# An antibody Fv against a MoaD/ThiS family protein

The starting design is an antibody Fv that rests loops from both chains on a MoaD/ThiS family protein from Chloroflexota.

Target: MKVNFYATLRAIVGTKTVEIDLNHGATIEHLVHAIVKRYPALREQLIDEQGNLQGHIHIFVNGRDVYYLEKDYKTPLQAEDRIDIFPPVGGGQTA

Starting design: VH: EVQLVQSGAEVKKPGSSVKVSCKASGGSVNKNAISWVRQAPGQGLEWMGVIIAAFGFENYAQKFQGRVTITADESTSTAYMELSSLRSEDTAVYYCARGPYGSWGIGYWGQGTLVTVSS VL: NFMLTQPHSVSESPGKTVTISCTRSSGSIGRSYVQWYQQRPGSAPTTVIYENKPFPSGVPDRFSGSIDSSSNSASLTISGLKTEDEADYYCQSLDNRGSEGVFGGGTKLTVL

Predicted starting complex, target first:
Amino acid sequence: MKVNFYATLRAIVGTKTVEIDLNHGATIEHLVHAIVKRYPALREQLIDEQGNLQGHIHIFVNGRDVYYLEKDYKTPLQAEDRIDIFPPVGGGQTA
Amino acid sequence: EVQLVQSGAEVKKPGSSVKVSCKASGGSVNKNAISWVRQAPGQGLEWMGVIIAAFGFENYAQKFQGRVTITADESTSTAYMELSSLRSEDTAVYYCARGPYGSWGIGYWGQGTLVTVSS
Amino acid sequence: NFMLTQPHSVSESPGKTVTISCTRSSGSIGRSYVQWYQQRPGSAPTTVIYENKPFPSGVPDRFSGSIDSSSNSASLTISGLKTEDEADYYCQSLDNRGSEGVFGGGTKLTVL
Repeated sequence: MKVNFYATLRAIVGTKTVEIDLNHGATIEHLVHAIVKRYPALREQLIDEQGNLQGHIHIFVNGRDVYYLEKDYKTPLQAEDRIDIFPPVGGGQTA
Repeated sequence: EVQLVQSGAEVKKPGSSVKVSCKASGGSVNKNAISWVRQAPGQGLEWMGVIIAAFGFENYAQKFQGRVTITADESTSTAYMELSSLRSEDTAVYYCARGPYGSWGIGYWGQGTLVTVSS
Repeated sequence: NFMLTQPHSVSESPGKTVTISCTRSSGSIGRSYVQWYQQRPGSAPTTVIYENKPFPSGVPDRFSGSIDSSSNSASLTISGLKTEDEADYYCQSLDNRGSEGVFGGGTKLTVL
């Protein structure tokens, strides 16, 4: 499936779009771990000290923020899904 | 109720640019998706692009790539669409639209802005 | 890219139920929500279905949206049809490449 990275995540990956291969029935959690396996520099951005997914990232599936807003970590993904991953947003980011 | 109020009609010459504004009442323009859609006379709806400024997200239809720029100014609650290198085929009503938070779908529509491109 | 195909026109009598179809040419329609917009002559569009449900701002419950994965299509259903429902209706789904919103060609609903 195609995964798009934005802002600081895109800078770490070095490109906007990557292809991530996942088994049938993979969830957002499986996707995040697959991403970190391929791009270890993303670990601290996507996974906390306890090994859980970071709570403040945004993961859009087909134009909806299913991770941060809907808390839907378990719904199976399909190969044709569009995935867009954003770092935390808000006023805490200063130059 | 969210209202989107767009700037007035414009008449432009070929080769020039137009910048249409879209002011949102009662809401943010940074955290919500702001889309631009146009409709040529007698034709259907045509998607131009979307921005979610707080996320640094922008996406443009390939047909308009390089000619369209969508921006948002949170301090004035106003979004903008600028279309450059105008041609007669760009004559249309231009709509802004705002989606609910957490989605880039379209919920509320502006009233439309007629842009006429003629010699 | 994919296309969304709608019938050019449909008609039905007041009080009856009408269904407007929106068929996706490639990629699964069930992987994203389908939006529906109503446009009366000379007016801006308004959203009637958002995420398969009536849009909260003033859309009556007699408007409903549905997805049929087996036919790869979405449907707008209007029950208790009223003369004020006479309008053009457009469906929209995300491009499976994720870069463009795709509109159907529109359907003219006539209430006879």

Numbering is sequential along each chain. Heavy-chain CDR-H2 covers the target's strands around Phe60 and Phe86, while CDR-H3 hydrogen-bonds to the target backbone at Gly63 and Asp65. Light-chain Arg31 and Glu51 form salt bridges with target Asp81 and Arg64, respectively.

All structures and outcomes here are computed predictions, not measurements. Each trial edits the baseline, the best design so far.

## CDR-H3 and CDR-L1

Problem 1. Heavy-chain Gly102 shares a backbone hydrogen bond with target Asp65. What does G102E do?

Solution. Predicted affinity is lower. Glu102 cannot be placed reliably, so contacts offer no explanation, though there may be little room for a side chain.

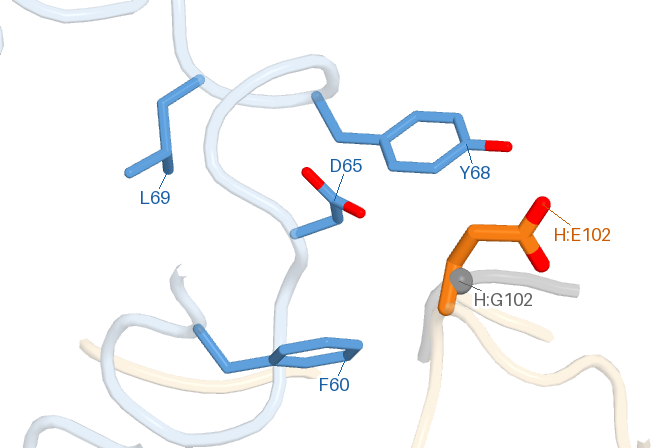
Heavy-chain G102E, with the old residue gray, the new one orange, and target Phe60, Asp65, Tyr68 and Leu69 blue. Only one of the repeated predictions is pictured each time, with dashes for its possible hydrogen bonds; only those that persist from model to model count as bonds in the text.

Problem 2. Heavy-chain Trp104 lies against target Asn62, Gly63, Arg82 and Asp84. How does W104F fare?

Solution. The modelled interface improves, and W104F enters the baseline. Phe104 keeps the backbone hydrogen bond to target Gly63 and the Asp84 contact, but trades Asn62 and Arg82 for Phe60 and Phe86. The smaller ring probably fits this aromatic patch better.

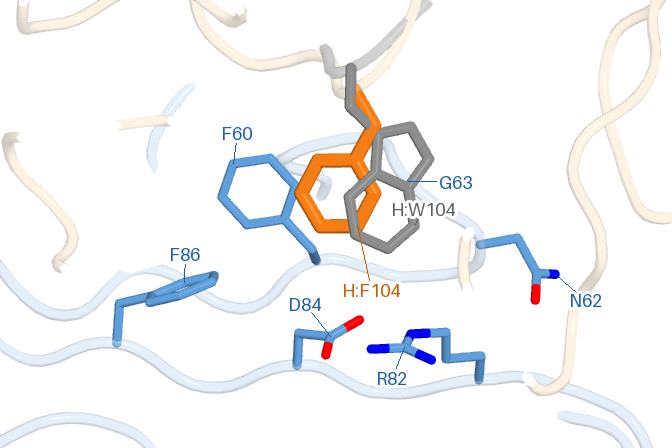
Heavy-chain W104F with target Phe60, Gly63, Asp84 and Phe86.

Problem 3. Besides its salt bridge to target Asp81, light-chain Arg31 hydrogen-bonds to target Asn62 and Gln78 and touches Glu80. What follows from R31Q?

Solution. The variant is predicted to bind more weakly. Gln31 retains the backbone hydrogen bond with target Asn62 and touches Gln78, but the other interactions disappear. Losing the charge beside two acidic residues is the likely cost.

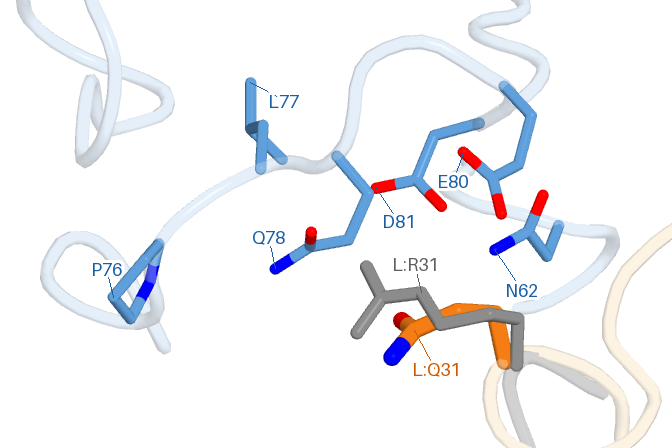
Light-chain R31Q with target Asn62, Gln78, Glu80 and Asp81.

Problem 4. Heavy-chain Tyr101 leans on Leu69 in a target helix. What happens when Y101F removes its hydroxyl?

Solution. This is a poorer predicted binder, although Phe101 touches target His58, Tyr68, Val89 and Thr94 as well as Leu69. Light-chain Arg31 and Glu51 both lose contacts, which may outweigh the added packing.

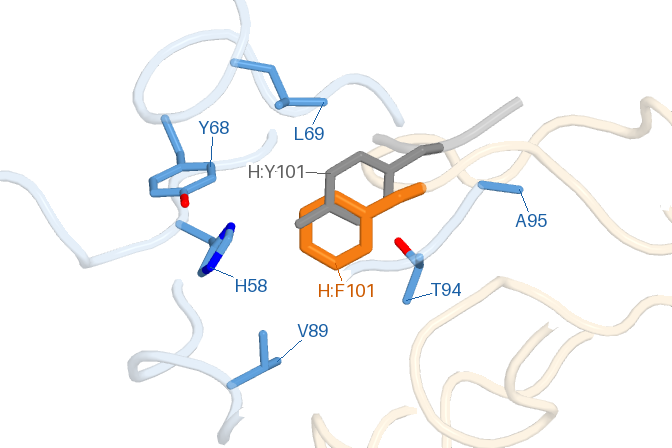
Heavy-chain Y101F with target His58, Tyr68, Leu69 and Val89.

## CDR-L3 and the heavy-chain aromatics

Problem 5. Light-chain Ser99 hydrogen-bonds to target Arg82. What is the effect of S99A?

Solution. Predicted affinity is higher, and S99A is carried forward. Ala99 rests against target Arg82, while light-chain Arg31 loses its hydrogen bond to target Gln78. The serine's bond may have been worth little, since water competes for such partners.

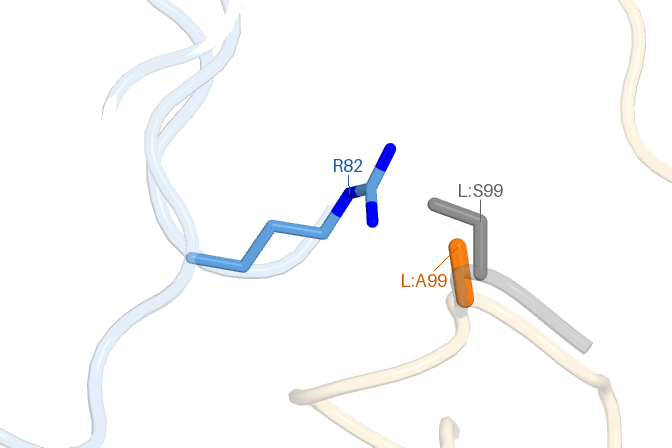
Light-chain S99A with target Arg82.

Problem 6. Heavy-chain Phe57 sits on target Tyr6 and Phe86. How does the larger ring of F57W compare?

Solution. The modelled interface deteriorates sharply. Trp57 touches the same two residues, and light-chain Ala99 leaves target Arg82. These contacts hardly explain so large an effect, but the indole may fit awkwardly.

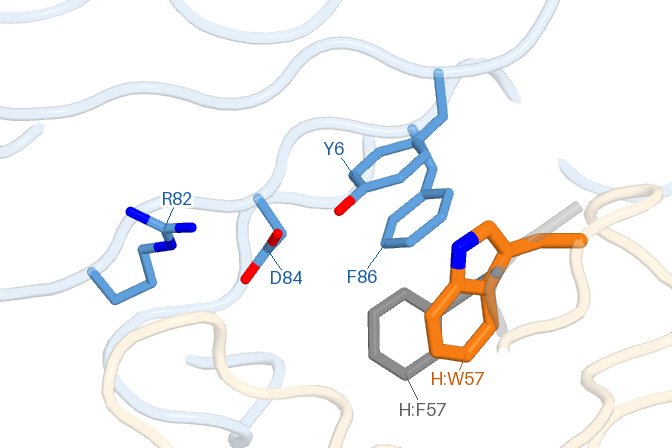
Heavy-chain F57W with target Tyr6, Arg82, Asp84 and Phe86.

Problem 7. Heavy-chain Tyr101 still contacts target Leu69. What does Y101H do?

Solution. A weaker binder is expected. His101 keeps that contact, but light-chain Leu94 and Ala99 lose theirs with target Asn62 and Arg82. Taken with Y101F, this suggests that tyrosine's ring and hydroxyl both matter.

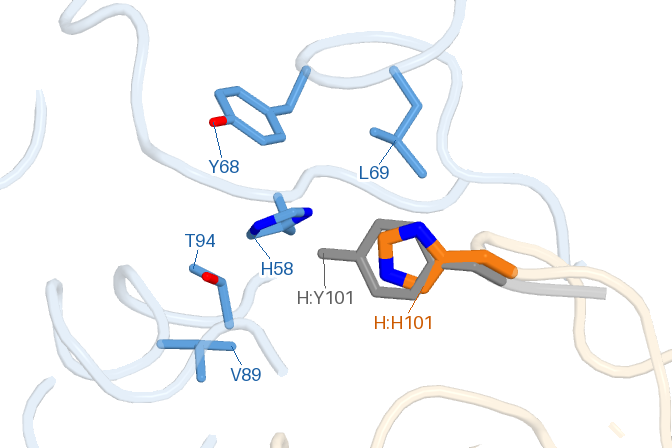
Heavy-chain Y101H with target His58, Tyr68 and Leu69.

Problem 8. Heavy-chain Phe55 nestles among target His58, Phe60, Phe86 and Val89. How does F55L fare?

Solution. Predicted affinity is lower. Leu55 misses target Val89 while keeping the other three, and light-chain Leu94 and Ala99 again lose contacts. Leucine may fill this site less completely on this baseline.

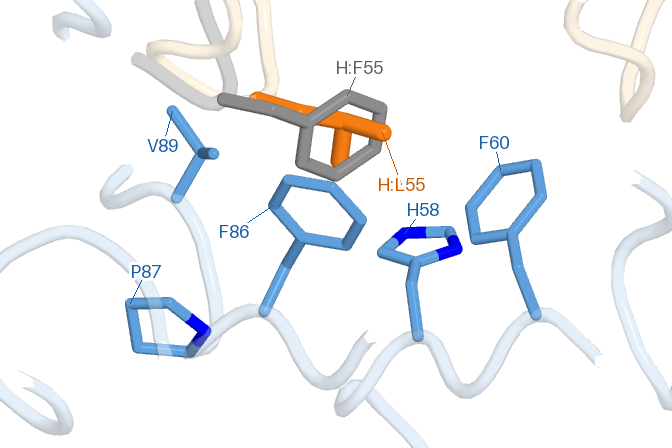
Heavy-chain F55L with target His58, Phe60, Phe86 and Val89.

## Around the target's loops

Problem 9. Light-chain Arg31 pairs with target Asp81 and contacts Asn62, Gln78 and Glu80. What comes of R31S?

Solution. The design is a poorer predicted binder. Ser31 keeps the backbone hydrogen bond with target Asn62 and touches Glu80. Like glutamine, it forfeits the salt bridge, again suggesting that charge matters.

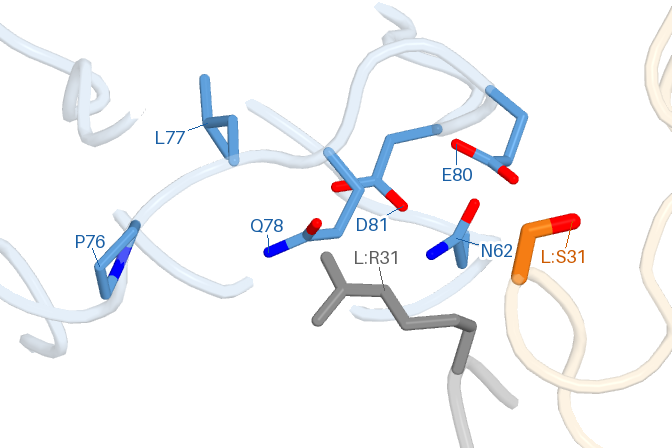
Light-chain R31S with target Asn62, Gln78, Glu80 and Asp81.

Problem 10. Heavy-chain Ser103 only grazes target Phe60 and Gly63. What does S103N change?

Solution. The variant is predicted to bind far more weakly. The position of Asn103 is uncertain, so crowding beside the loop's backbone hydrogen bonds is only a possible cause.

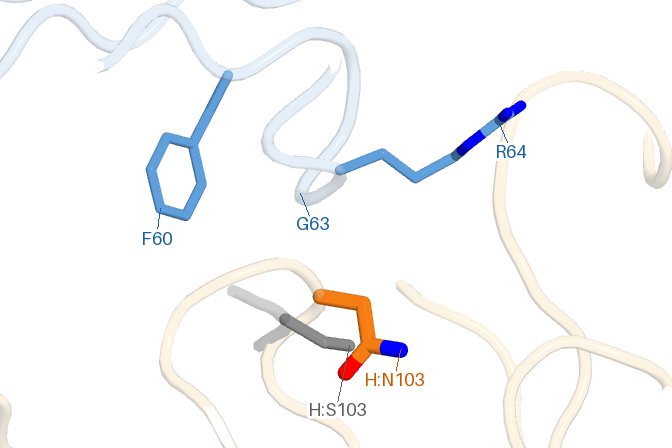
Heavy-chain S103N with target Phe60, Gly63 and Arg64.

Problem 11. In the baseline, light-chain Gly98 makes only glancing contact with target Arg82. How does G98T compare?

Solution. It is predicted to bind more tightly and becomes the baseline. Thr98 also just brushes target Arg82, but heavy-chain Lys31 now reaches target Val89, and heavy-chain Phe104 regains its intermittent contact with target Phe86. The benefit may be indirect, perhaps through a stiffer loop.

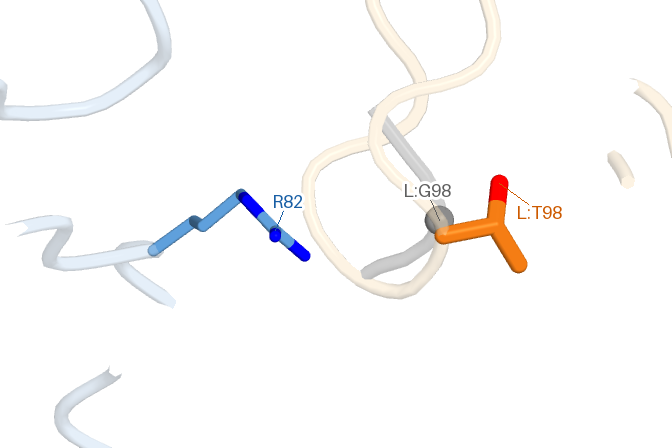
Light-chain G98T with target Arg82.

## CDR-H2 and CDR-H3

Problem 12. Heavy-chain Phe55 still touches target His58, Phe60, Phe86 and Val89. What does F55L do with light-chain Thr98 present?

Solution. Predicted affinity is about the same, and the baseline stays. Leu55 reaches all four residues in this trial, which may explain the difference from trial 8, although the two contacts gained with G98T disappear.

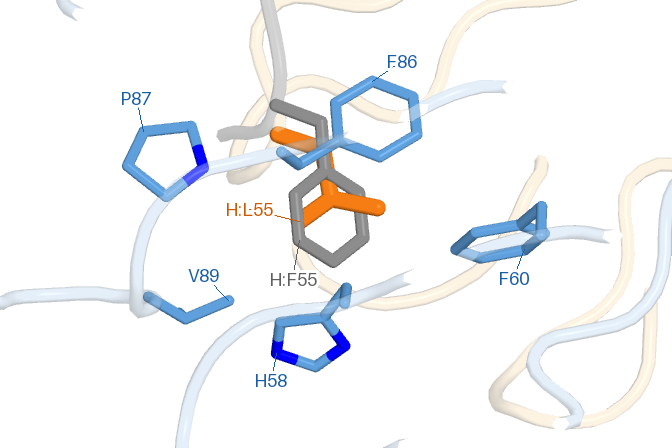
Heavy-chain F55L with target His58, Phe60, Phe86 and Val89.

Problem 13. F57R puts a charge where heavy-chain Phe57 meets target Tyr6 and Phe86. What results?

Solution. A much weaker binder is expected. Arg57 has no dependable modelled position. Considered alongside F57W, the result suggests a site suited to a compact, nonpolar ring.

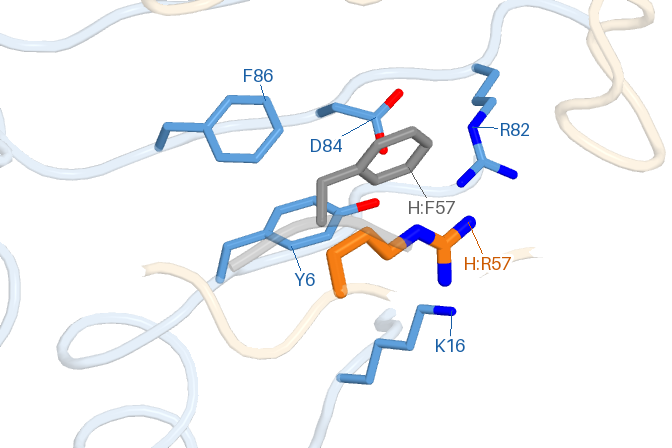
Heavy-chain F57R with target Tyr6, Arg82, Asp84 and Phe86.

Problem 14. Heavy-chain Gly102 retains its backbone hydrogen bond to target Asp65. How does G102E fare on this baseline?

Solution. Predicted affinity is far lower. Glu102 touches target Leu69 but lacks the backbone bond, and heavy-chain Phe104 loses target Asp84 and Phe86. The added side chain probably displaces the loop, which would also fit trial 1.

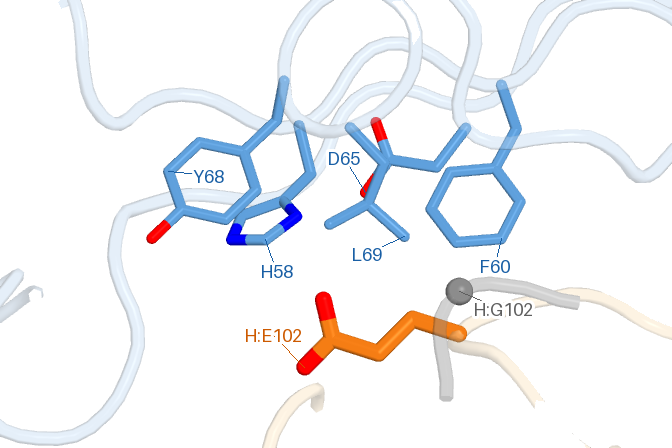
Heavy-chain G102E with target Asp65, Tyr68 and Leu69.

Problem 15. Heavy-chain Ser103 lies just within reach of target Phe60 and Gly63. What does S103D do?

Solution. The modelled interface deteriorates greatly. Asp103 forms a salt bridge with target Arg64, yet heavy-chain Tyr101 loses target Leu69. Since neutral asparagine is also costly, size or shape seems a likelier cause than charge.

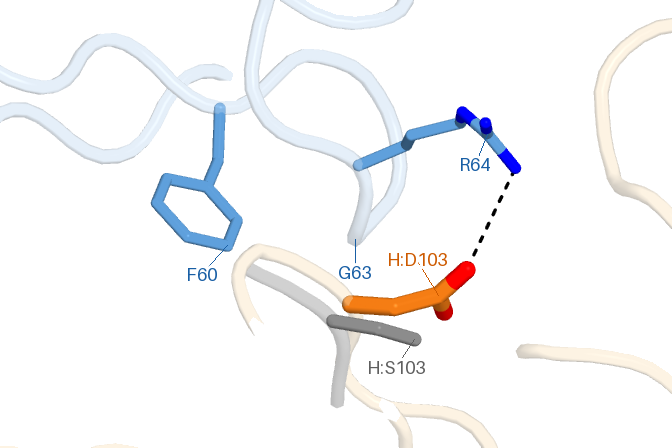
Heavy-chain S103D with target Phe60, Gly63 and Arg64.

Problem 16. F55Y adds a hydroxyl to heavy-chain Phe55, which contacts target His58, Phe60, Phe86 and Val89. What is the effect?

Solution. Predicted binding is essentially unchanged, so Phe55 remains. Tyr55 keeps all four partners, though heavy-chain Tyr101 loses target Leu69. The hydroxyl appears tolerated without adding anything.

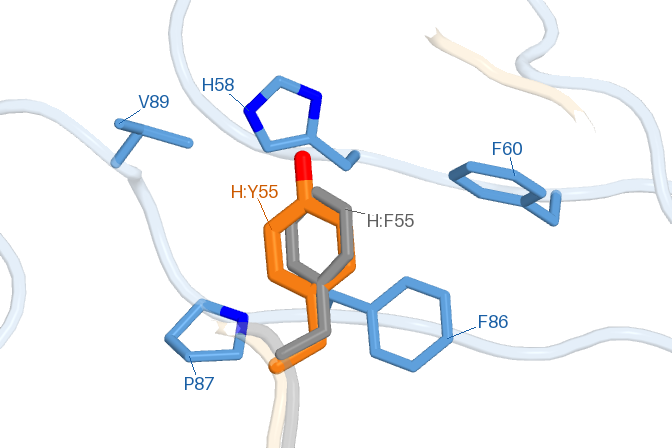
Heavy-chain F55Y with target His58, Phe60, Phe86 and Val89.

## The whole interface

The best design comes from trial 11 and combines heavy-chain W104F with light-chain G98T/S99A. It is a far better predicted binder than the start, and its interface is modelled with confidence.

Final design: VH: EVQLVQSGAEVKKPGSSVKVSCKASGGSVNKNAISWVRQAPGQGLEWMGVIIAAFGFENYAQKFQGRVTITADESTSTAYMELSSLRSEDTAVYYCARGPYGSFGIGYWGQGTLVTVSS VL: NFMLTQPHSVSESPGKTVTISCTRSSGSIGRSYVQWYQQRPGSAPTTVIYENKPFPSGVPDRFSGSIDSSSNSASLTISGLKTEDEADYYCQSLDNRTAEGVFGGGTKLTVL

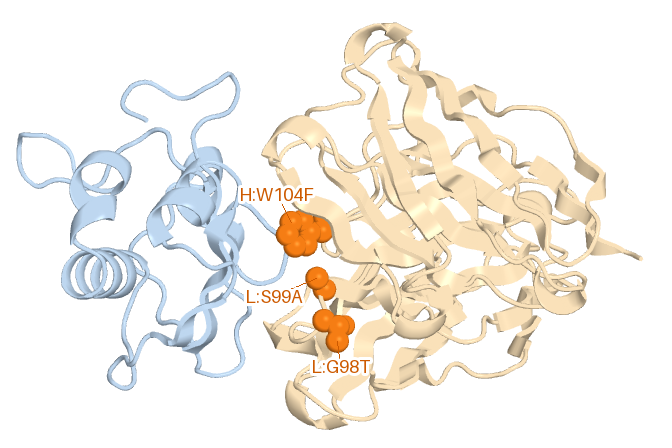
The final complex, with the target pale blue, the binder pale orange and side chains that differ from the start as orange spheres.

Over the target's aromatic strands, the predictions favor phenylalanine at heavy-chain positions 57 and 104. Heavy-chain position 55 is more permissive, accepting phenylalanine, tyrosine or, depending on the baseline, leucine. In CDR-H3 they favor heavy-chain Tyr101 against target Leu69, followed by small residues, Gly102 and Ser103, with backbone hydrogen bonds to target Asp65 and Gly63 intact.

Along the target's polar loops, they favor light-chain Arg31 facing target Asp81, and light-chain Thr98 and Ala99 near target Arg82. The edits to avoid are those that remove that light-chain charge, put tryptophan or arginine at heavy-chain position 57, or enlarge heavy-chain positions 102 and 103, even when a new salt bridge results.